# Mutating an antibody Fv against a bacterial HPt domain protein

An arginine projected from the helical face of the target, a bacterial HPt domain-containing protein, offering both a positive charge and a long side chain to pack against. The binder was an antibody Fv with a heavy chain (HC) and a light chain (LC). All structures and binding effects described here came from computation, not experiment.

Target sequence: MPDEQEPVLNKQAALELCDDDEELFLEIVVAYLEDAIEHSRQLLFALEAGDAHEVEERAHALKGASANICAGPVREAALQLERAGRNKDLSQTPQLYKVFKKEFERLLEYLKSLPPPSEGG

Starting Fv: VH: QVQLVQSGAEVKKPGASVKVSCKASGYRWGADYTNWMRQAPGQGLEWMGWIYPILGDTTYADKFQGRVTFTLDTSISTAYMELSRLRSDDTAVYYCARTDLFIIYFAFQYWGQGTLVTVSS VL: DVVMTQSPLSLPVTLGQPASISCRSSQSVQSAYTPSNLHWYLQKPGQSPQLLIYLAEKLQSGVPDRFSGSGSGTDFTLKISRVEAEDVGVYYCMQGIQLTTTFGQGTKLEIK

Computed backbone of the complex, before any changes:
Amino acid sequence: MPDEQEPVLNKQAALELCDDDEELFLEIVVAYLEDAIEHSRQLLFALEAGDAHEVEERAHALKGASANICAGPVREAALQLERAGRNKDLSQTPQLYKVFKKEFERLLEYLKSLPPPSEGG
Amino acid sequence: QVQLVQSGAEVKKPGASVKVSCKASGYRWGADYTNWMRQAPGQGLEWMGWIYPILGDTTYADKFQGRVTFTLDTSISTAYMELSRLRSDDTAVYYCARTDLFIIYFAFQYWGQGTLVTVSS
Amino acid sequence: DVVMTQSPLSLPVTLGQPASISCRSSQSVQSAYTPSNLHWYLQKPGQSPQLLIYLAEKLQSGVPDRFSGSGSGTDFTLKISRVEAEDVGVYYCMQGIQLTTTFGQGTKLEIK
Repeated sequence: MPDEQEPVLNKQAALELCDDDEELFLEIVVAYLEDAIEHSRQLLFALEAGDAHEVEERAHALKGASANICAGPVREAALQLERAGRNKDLSQTPQLYKVFKKEFERLLEYLKSLPPPSEGG
Repeated sequence: QVQLVQSGAEVKKPGASVKVSCKASGYRWGADYTNWMRQAPGQGLEWMGWIYPILGDTTYADKFQGRVTFTLDTSISTAYMELSRLRSDDTAVYYCARTDLFIIYFAFQYWGQGTLVTVSS
Repeated sequence: DVVMTQSPLSLPVTLGQPASISCRSSQSVQSAYTPSNLHWYLQKPGQSPQLLIYLAEKLQSGVPDRFSGSGSGTDFTLKISRVEAEDVGVYYCMQGIQLTTTFGQGTKLEIK
């Protein structure tokens, strides 16, 4: 089996987008978490409703947000859901969503381990 | 270690309003829904709704629609529940609760200590 | 508006004996995309509820393995293989589909 320990995000690339500003990176991570959780909720609702247009839109947003923090595995999983929605073919989306959920949970675990950008709890 | 600390007990007259606070510590505020429940003396748990910190998106249970308002002050990691036009049958312990990061499973892992609100004339 | 129905509502049990609590939902709490979105809580006397079991069958961290959950769709069961004194309290099932929640009525477990 291929190694499933692909990094949840490319931190080097993400820091380069932030001009190596680690504080800015952490602020972007917080914004990502807030945005992506809502899009993930709406994606699930769209899948359960069979709403291919909404699936495409929510998956597109997740793909874009994940690219902004260089989170390749989640971005790729979101891309596959976006394509299914664009093609109006949700026959394989239970399996595609299973992959997305696994990768999103893995990313969230990593992001939870980062220091907060401003206030300690 | 995530903790939810609620404001103290309140005694109110019928027709008044009450505002209960729920302060989170040990966790980044923006990643979690805050759910509100109540429990009248000797009775079971009743869900009132939730607020999500991004955009202030809310859902209220039908029974409380029009009387309850959830708000946030993200600068101090505090959620609020305000219940208006109080009646004697609003006497209850009010709880806040939060899930872990993944939004599709409302398993409330963290609960506040509860706030007794007594409505009497 | 998913209705959750627990039985029994009162459960006296002798220490060391098994206990079983049933929870039935008025509609399925699972889909092609989600496992059973059904959770169990214990509220000990004078305390806030605490999560015992999530997704019908997964034990929350720190919960003794004498607790177990089973079921799918609309029918769920919480079992305690050997009741201990600290298990006293009210047990609630809860569904969370589509980010709305409904609790069962509660089952009060008491030592005989």

Numbering runs sequentially along each chain, and residues without an HC or LC prefix belong to the target. At the start, that arginine, R41, touched HC Y33, HC W50, HC D57 and LC L99. CDR-H3 lay across I37, K101, E105, L108 and K112, while CDR-L1 covered a patch around L44, E48 and P94.

1. HC I54L/L101T with LC T34V scored about level with the starting design. HC L54 gave up the packing on E34, and the smaller HC T101 left L108 and K112, only grazing I37. LC V34, similar in shape to threonine, stayed against L44. The HC D57 salt bridge to R41 also disappeared, while HC F102 reached L33. The contacts did not explain why these losses cost so little, and the starting design was retained.

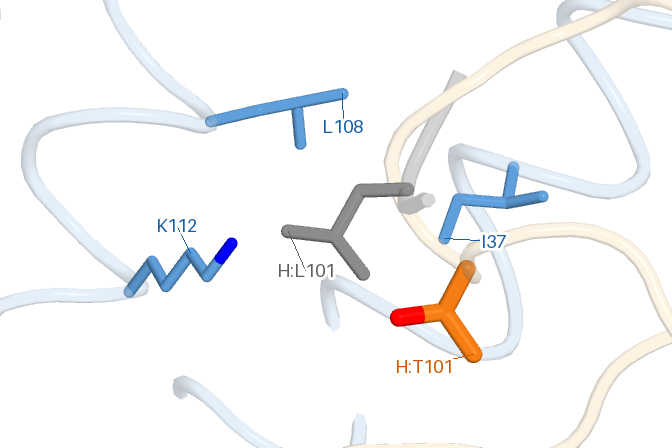
HC L101T near target I37, L108 and K112, with the old side chain gray, the new one orange and target residues blue. In every panel, a dashed line is a polar contact in that particular model; the description keeps to bonds found in a majority of the models.

2. LC A32V/Y33W/T34R was a far poorer predicted binder than the starting design. LC Y33 had nestled among L44, L47, E48, T93, P94 and Y97 and hydrogen-bonded to T93, with its neighbors resting on P94 and L44. The variant could not be placed reliably on the target. Enlarging three consecutive residues may have crowded the loop, but no single mutation could be blamed.

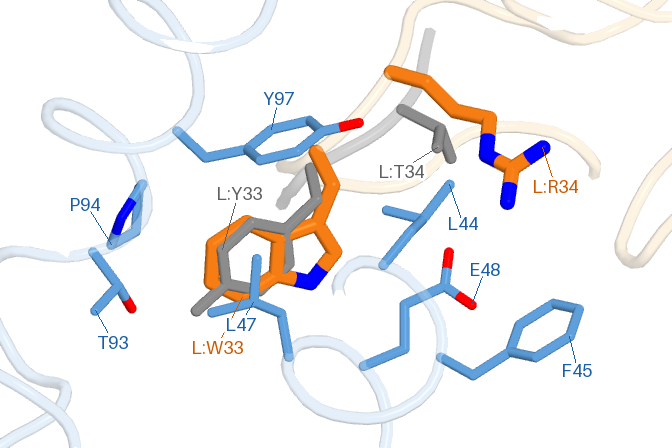
LC Y33W/T34R beside target L44, E48, P94 and Y97.

3. HC R28I with LC S31R scored far below the starting design. HC R28 had only brushed P115 and P116, whereas LC S31 had hydrogen-bonded to E48. No dependable complex emerged. Arginine can pair with glutamate, but it may have been too long to replace a serine at such close range.

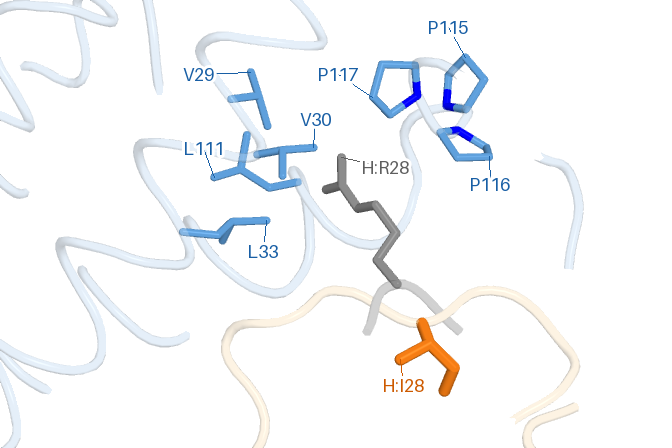
HC R28I superposed on the earlier pose, near target V30, L33, P115 and P116.

4. With HC Y105D and LC I97F, computed binding went up. HC Y105 had rested on K101, but the aspartate found no lasting partner. Conversely, LC I97 had lacked a stable contact, and the larger phenylalanine reached E48. The HC D100 salt bridge to K112 was lost. The new packing may have helped, although the two effects were not separated. This variant became the best design so far.

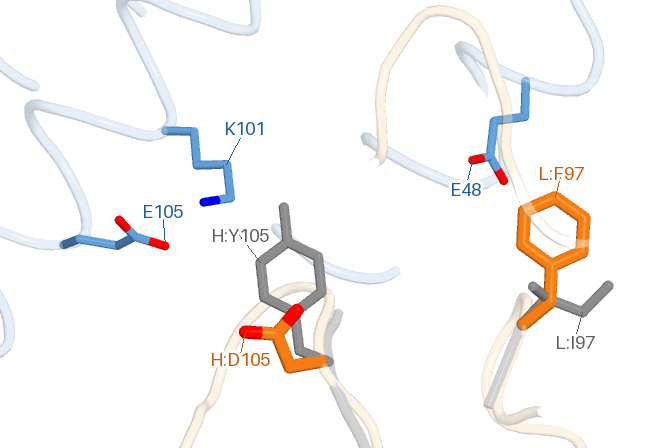
HC Y105D and LC I97F with target E48, K101 and E105.

5. LC S31T/Y33W/Q98S was expected to reduce affinity greatly relative to variant 4. LC S31 and LC Q98 had both hydrogen-bonded to E48, and LC Y33 had filled the adjoining patch. The new binding geometry was uncertain, perhaps because several contacts around one glutamate were disturbed together.

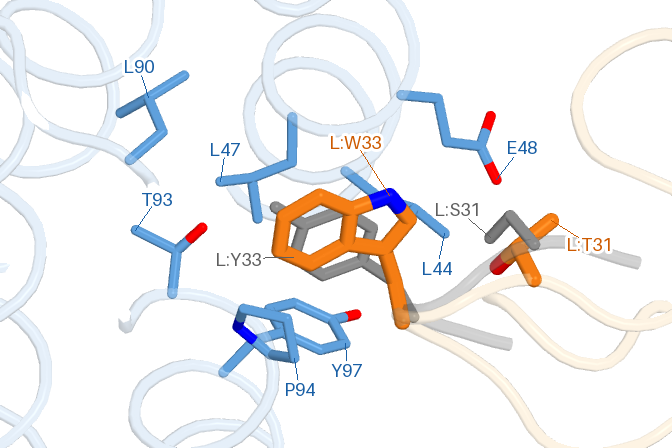
LC S31T/Y33W beside target L44, E48, T93 and Y97.

6. HC R28F/W50E with LC Y33K scored far below variant 4. Previously, HC R28 had hydrogen-bonded to the L114 backbone, HC W50 had grazed R41, and LC Y33 had occupied its largely nonpolar patch. No trustworthy pose remained. A flexible, charged lysine was plausibly a poor substitute for the tyrosine ring, though the HC mutations may have contributed.

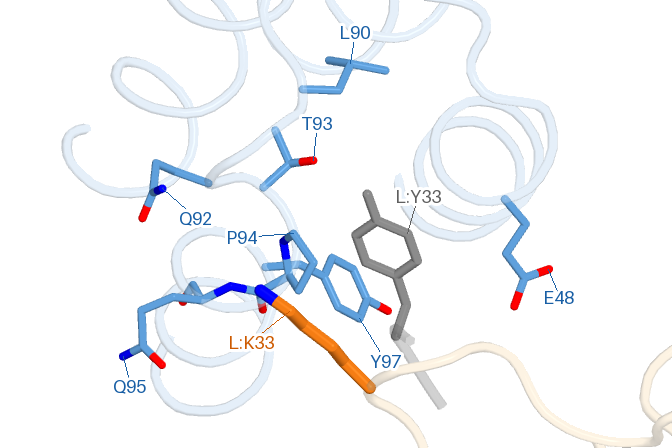
LC Y33K superposed on the earlier pose, near target E48, T93, P94 and Y97.

7. HC W50D/Y52I with LC Q98W sent computed binding sharply down. The mutations removed two HC aromatic rings, one near R41 and one against I37, and replaced a glutamine that had touched F45 and hydrogen-bonded to E48. An aspartate near R41 might seem complementary, but there was no reliable structure to show such a pairing.

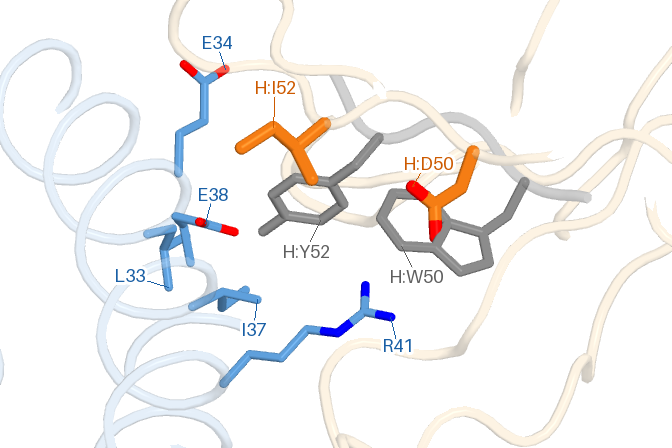
HC W50D/Y52I facing target E34, I37, E38 and R41.

8. HC Y52F with LC Y33R was a much poorer predicted binder than variant 4. The HC mutation kept the ring that had leaned on I37 and removed only a hydroxyl. The LC mutation put a charge where tyrosine had packed against L44, L47 and P94. That made it the likelier cause, although the variant's placement was too uncertain to confirm this.

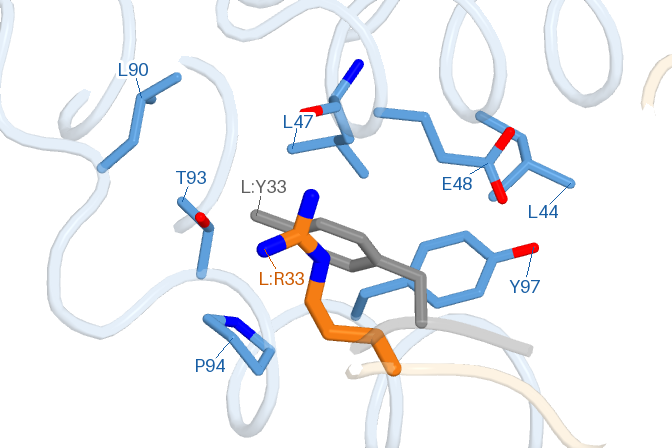
LC Y33R superposed on the earlier pose, among target L44, L47, E48 and Y97.

9. HC R28Q/I103D left computed binding essentially unchanged. The glutamine lost the hydrogen bond to the L114 backbone, and HC position 103 traded a glancing contact with S40 for one with R41, without forming a salt bridge. Neither original side chain appeared essential in this pose, and variant 4 was kept.

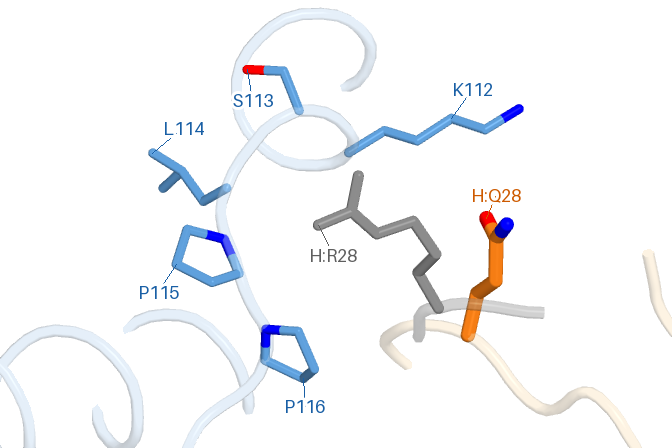
HC R28Q beside target K112, S113, L114 and P115.

10. HC I54R with LC Y33W/T34N scored about the same as variant 4. Where isoleucine had packed on E34, HC R54 formed salt bridges to E34 and D35. LC W33 kept most of the tyrosine's contacts, including a hydrogen bond to T93, but lost L44. LC N34 still touched L44 but no longer hydrogen-bonded to E48. Tryptophan could therefore fit, suggesting that its companion mutations mattered in variants 2 and 5. None of these changes was carried forward.

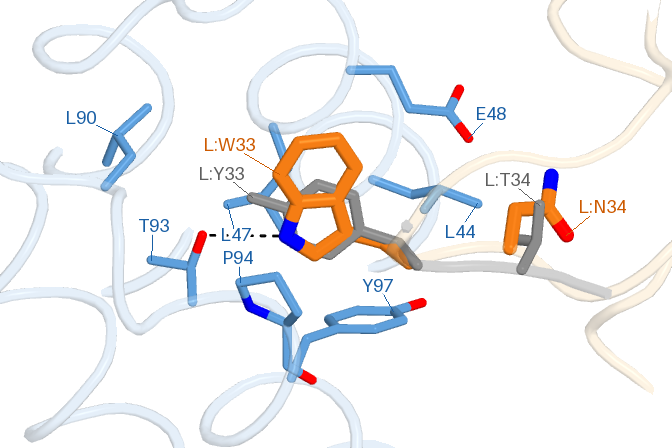
LC Y33W/T34N against target L44, L47, E48, T93 and Y97.

11. HC W29F/F102S with LC A32P was expected to leave affinity about where it was. HC W29 had spread from V29 and L33 to P117 and hydrogen-bonded to the target backbone, whereas phenylalanine touched only L33. HC S102 exchanged packing on L108 and K112 for a backbone hydrogen bond with R41, and LC P32 stayed on P94. New packing by HC L101 and HC I103 may have compensated. Variant 4 remained the best design so far.

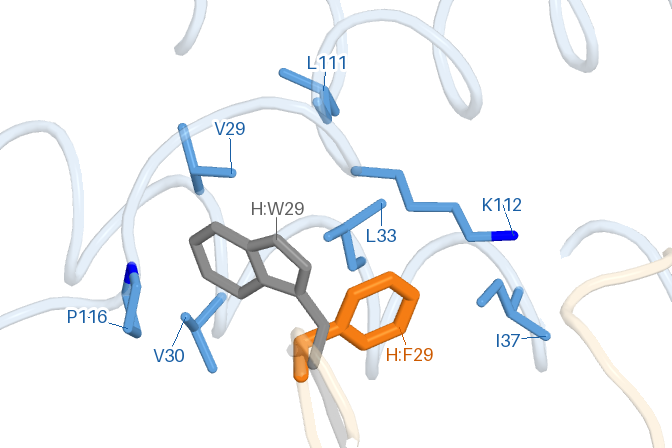
HC W29F among target V29, V30, L33, K112 and P116.

12. HC D57P/F102R with LC S31A scored far below variant 4. The mutations removed the groups that had formed a salt bridge to R41 and a hydrogen bond to E48, and put arginine where phenylalanine had touched L108 and K112. Repulsion from K112 was possible, but without a credible pose the cause stayed open.

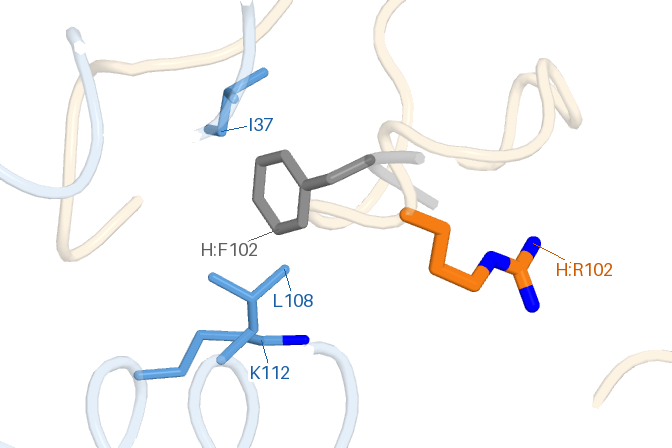
HC F102R near target I37, L108 and K112.

13. With HC F102M and LC S31A/A32W, computed binding went down steeply. Methionine preserved the nonpolar character beside L108, but CDR-L1 lost its serine hydroxyl at E48 and gained a bulky ring where alanine had met P94. The complex was again poorly defined. Every replacement of LC S31 so far had accompanied a large loss, which implicated the serine without isolating it.

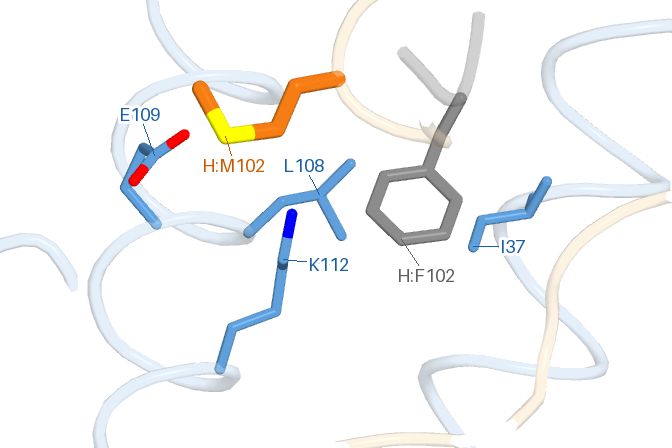
HC F102M superposed on the earlier pose, near target L108, E109 and K112.

14. HC Y33D/F102S/I104D was a better predicted binder than variant 4. HC D33 turned a hydrogen bond to R41 into a salt bridge, and HC S102 again left L108 and K112 for a backbone hydrogen bond with R41. HC I104 had packed on L44 and K101, whereas the aspartate paired with the K101 charge and hydrogen-bonded to Y97, despite lying near the acidic E105. Because HC F102S had also appeared in a neutral variant, the new charge pairs were a plausible source of the gain. This became the best design so far.

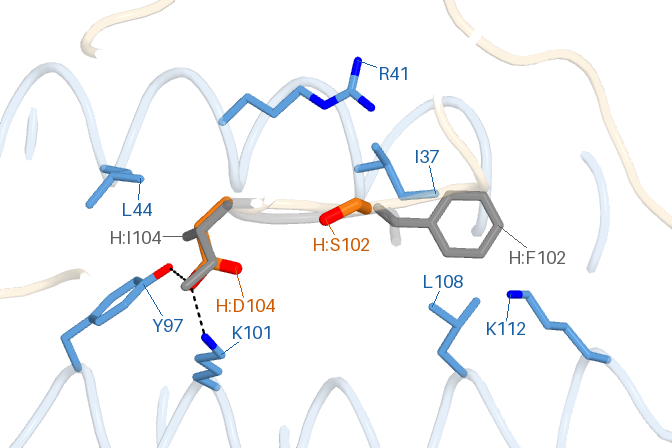
HC F102S/I104D with target R41, Y97, K101 and L108.

15. HC L55N with LC T34R/T100P scored above variant 14. LC R34 kept the threonine's contact with L44 and added a salt bridge to E48, a dual role suited to arginine's nonpolar stem and charged tip. HC N55 reached E34, where leucine had made no lasting contact, and LC position 100 stayed off the target. The pose shifted, bringing HC D32 to K112, HC I54 to L33 and HC S102 to E105, while HC W29 left V29. No one mutation could take the credit, and all three were carried forward.

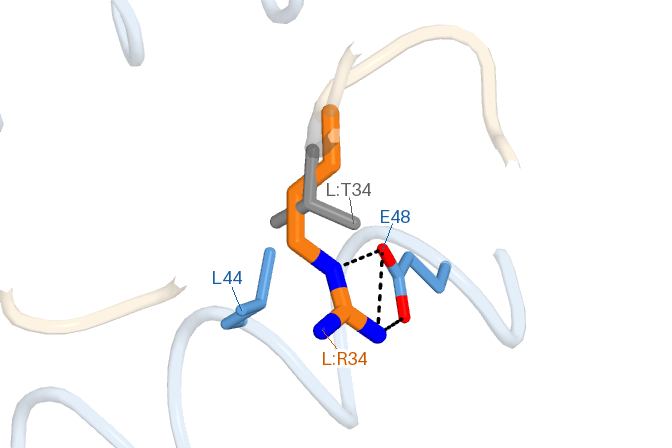
LC T34R beside target L44 and E48.

16. HC I103P with LC A56V/L99E was expected to reduce affinity greatly relative to variant 15. HC I103 had packed on K101, F104 and E105 and made a backbone hydrogen bond to E105. Proline, which has no amide hydrogen, lost that bond and touched only S40 and F104. The Fv moved, breaking the HC D32 salt bridge to K112. Neither LC position held the target before or after, so proline was the likeliest cause.

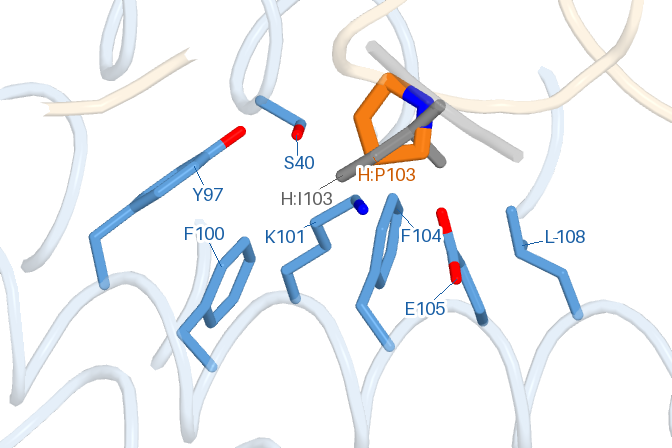
HC I103P among target S40, K101, F104 and E105.

17. HC I103L with LC S31D/Y33F was a poorer predicted binder than variant 15. All three positions kept their packing but lost a hydrogen bond: HC L103 to E105, LC D31 to E48 and LC F33 to T93. The aspartate also set a negative charge beside E48, and HC S102 lost its bond to E105. Similar shape was apparently insufficient without the polar contacts.

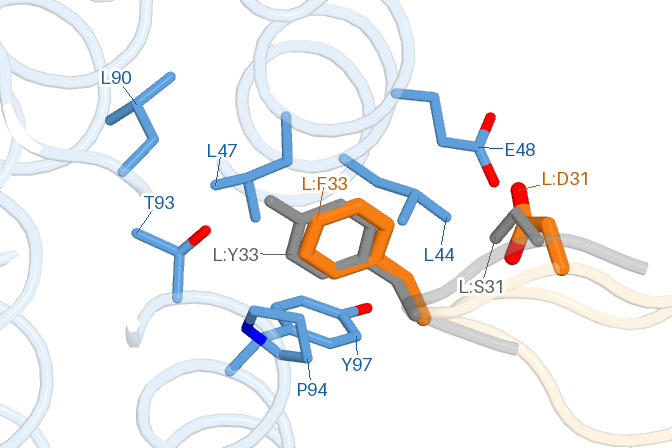
LC S31D/Y33F against target L44, E48, T93 and Y97.

Variant 15 was the best design overall and a far better predicted binder than the starting Fv. It carried HC Y33D/L55N/F102S/I104D/Y105D and LC T34R/I97F/T100P, and its interface was modelled with confidence.

Final Fv: VH: QVQLVQSGAEVKKPGASVKVSCKASGYRWGADDTNWMRQAPGQGLEWMGWIYPINGDTTYADKFQGRVTFTLDTSISTAYMELSRLRSDDTAVYYCARTDLSIDDFAFQYWGQGTLVTVSS VL: DVVMTQSPLSLPVTLGQPASISCRSSQSVQSAYRPSNLHWYLQKPGQSPQLLIYLAEKLQSGVPDRFSGSGSGTDFTLKISRVEAEDVGVYYCMQGFQLPTTFGQGTKLEIK

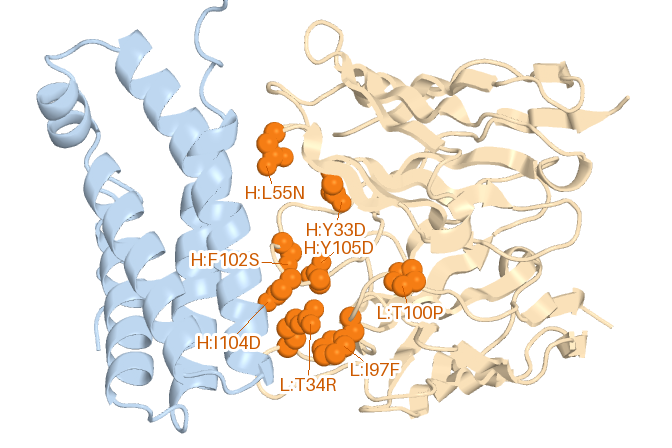
The final complex, with the target pale blue, the Fv pale orange and side chains that differ from the start as orange spheres.

On the LC side, the predictions favored an aromatic residue able to donate a hydrogen bond at position 33, seated among L44, L47, T93, P94 and Y97. Tyrosine served, and tryptophan was tolerated in one setting. Beside it, E48 was best met by a small hydroxyl at LC 31 and an arginine at LC 34.

On the HC side, they favored aspartates at positions 104 and 32 facing K101 and K112, with HC S102 and the HC I103 backbone hydrogen-bonding to E105. Aromatic residues at HC 50 and 52 covered R41 and I37, while HC 28, 29 and 54 tolerated change. The HC D33 salt bridge to R41 was not evident in the final interface.

Because mutations always came in groups, the warnings were inferences. The predictions argued against a charged residue at LC 33, replacement of LC S31, bulky side chains at LC 32, removal of both CDR-H2 rings, and proline at HC 103.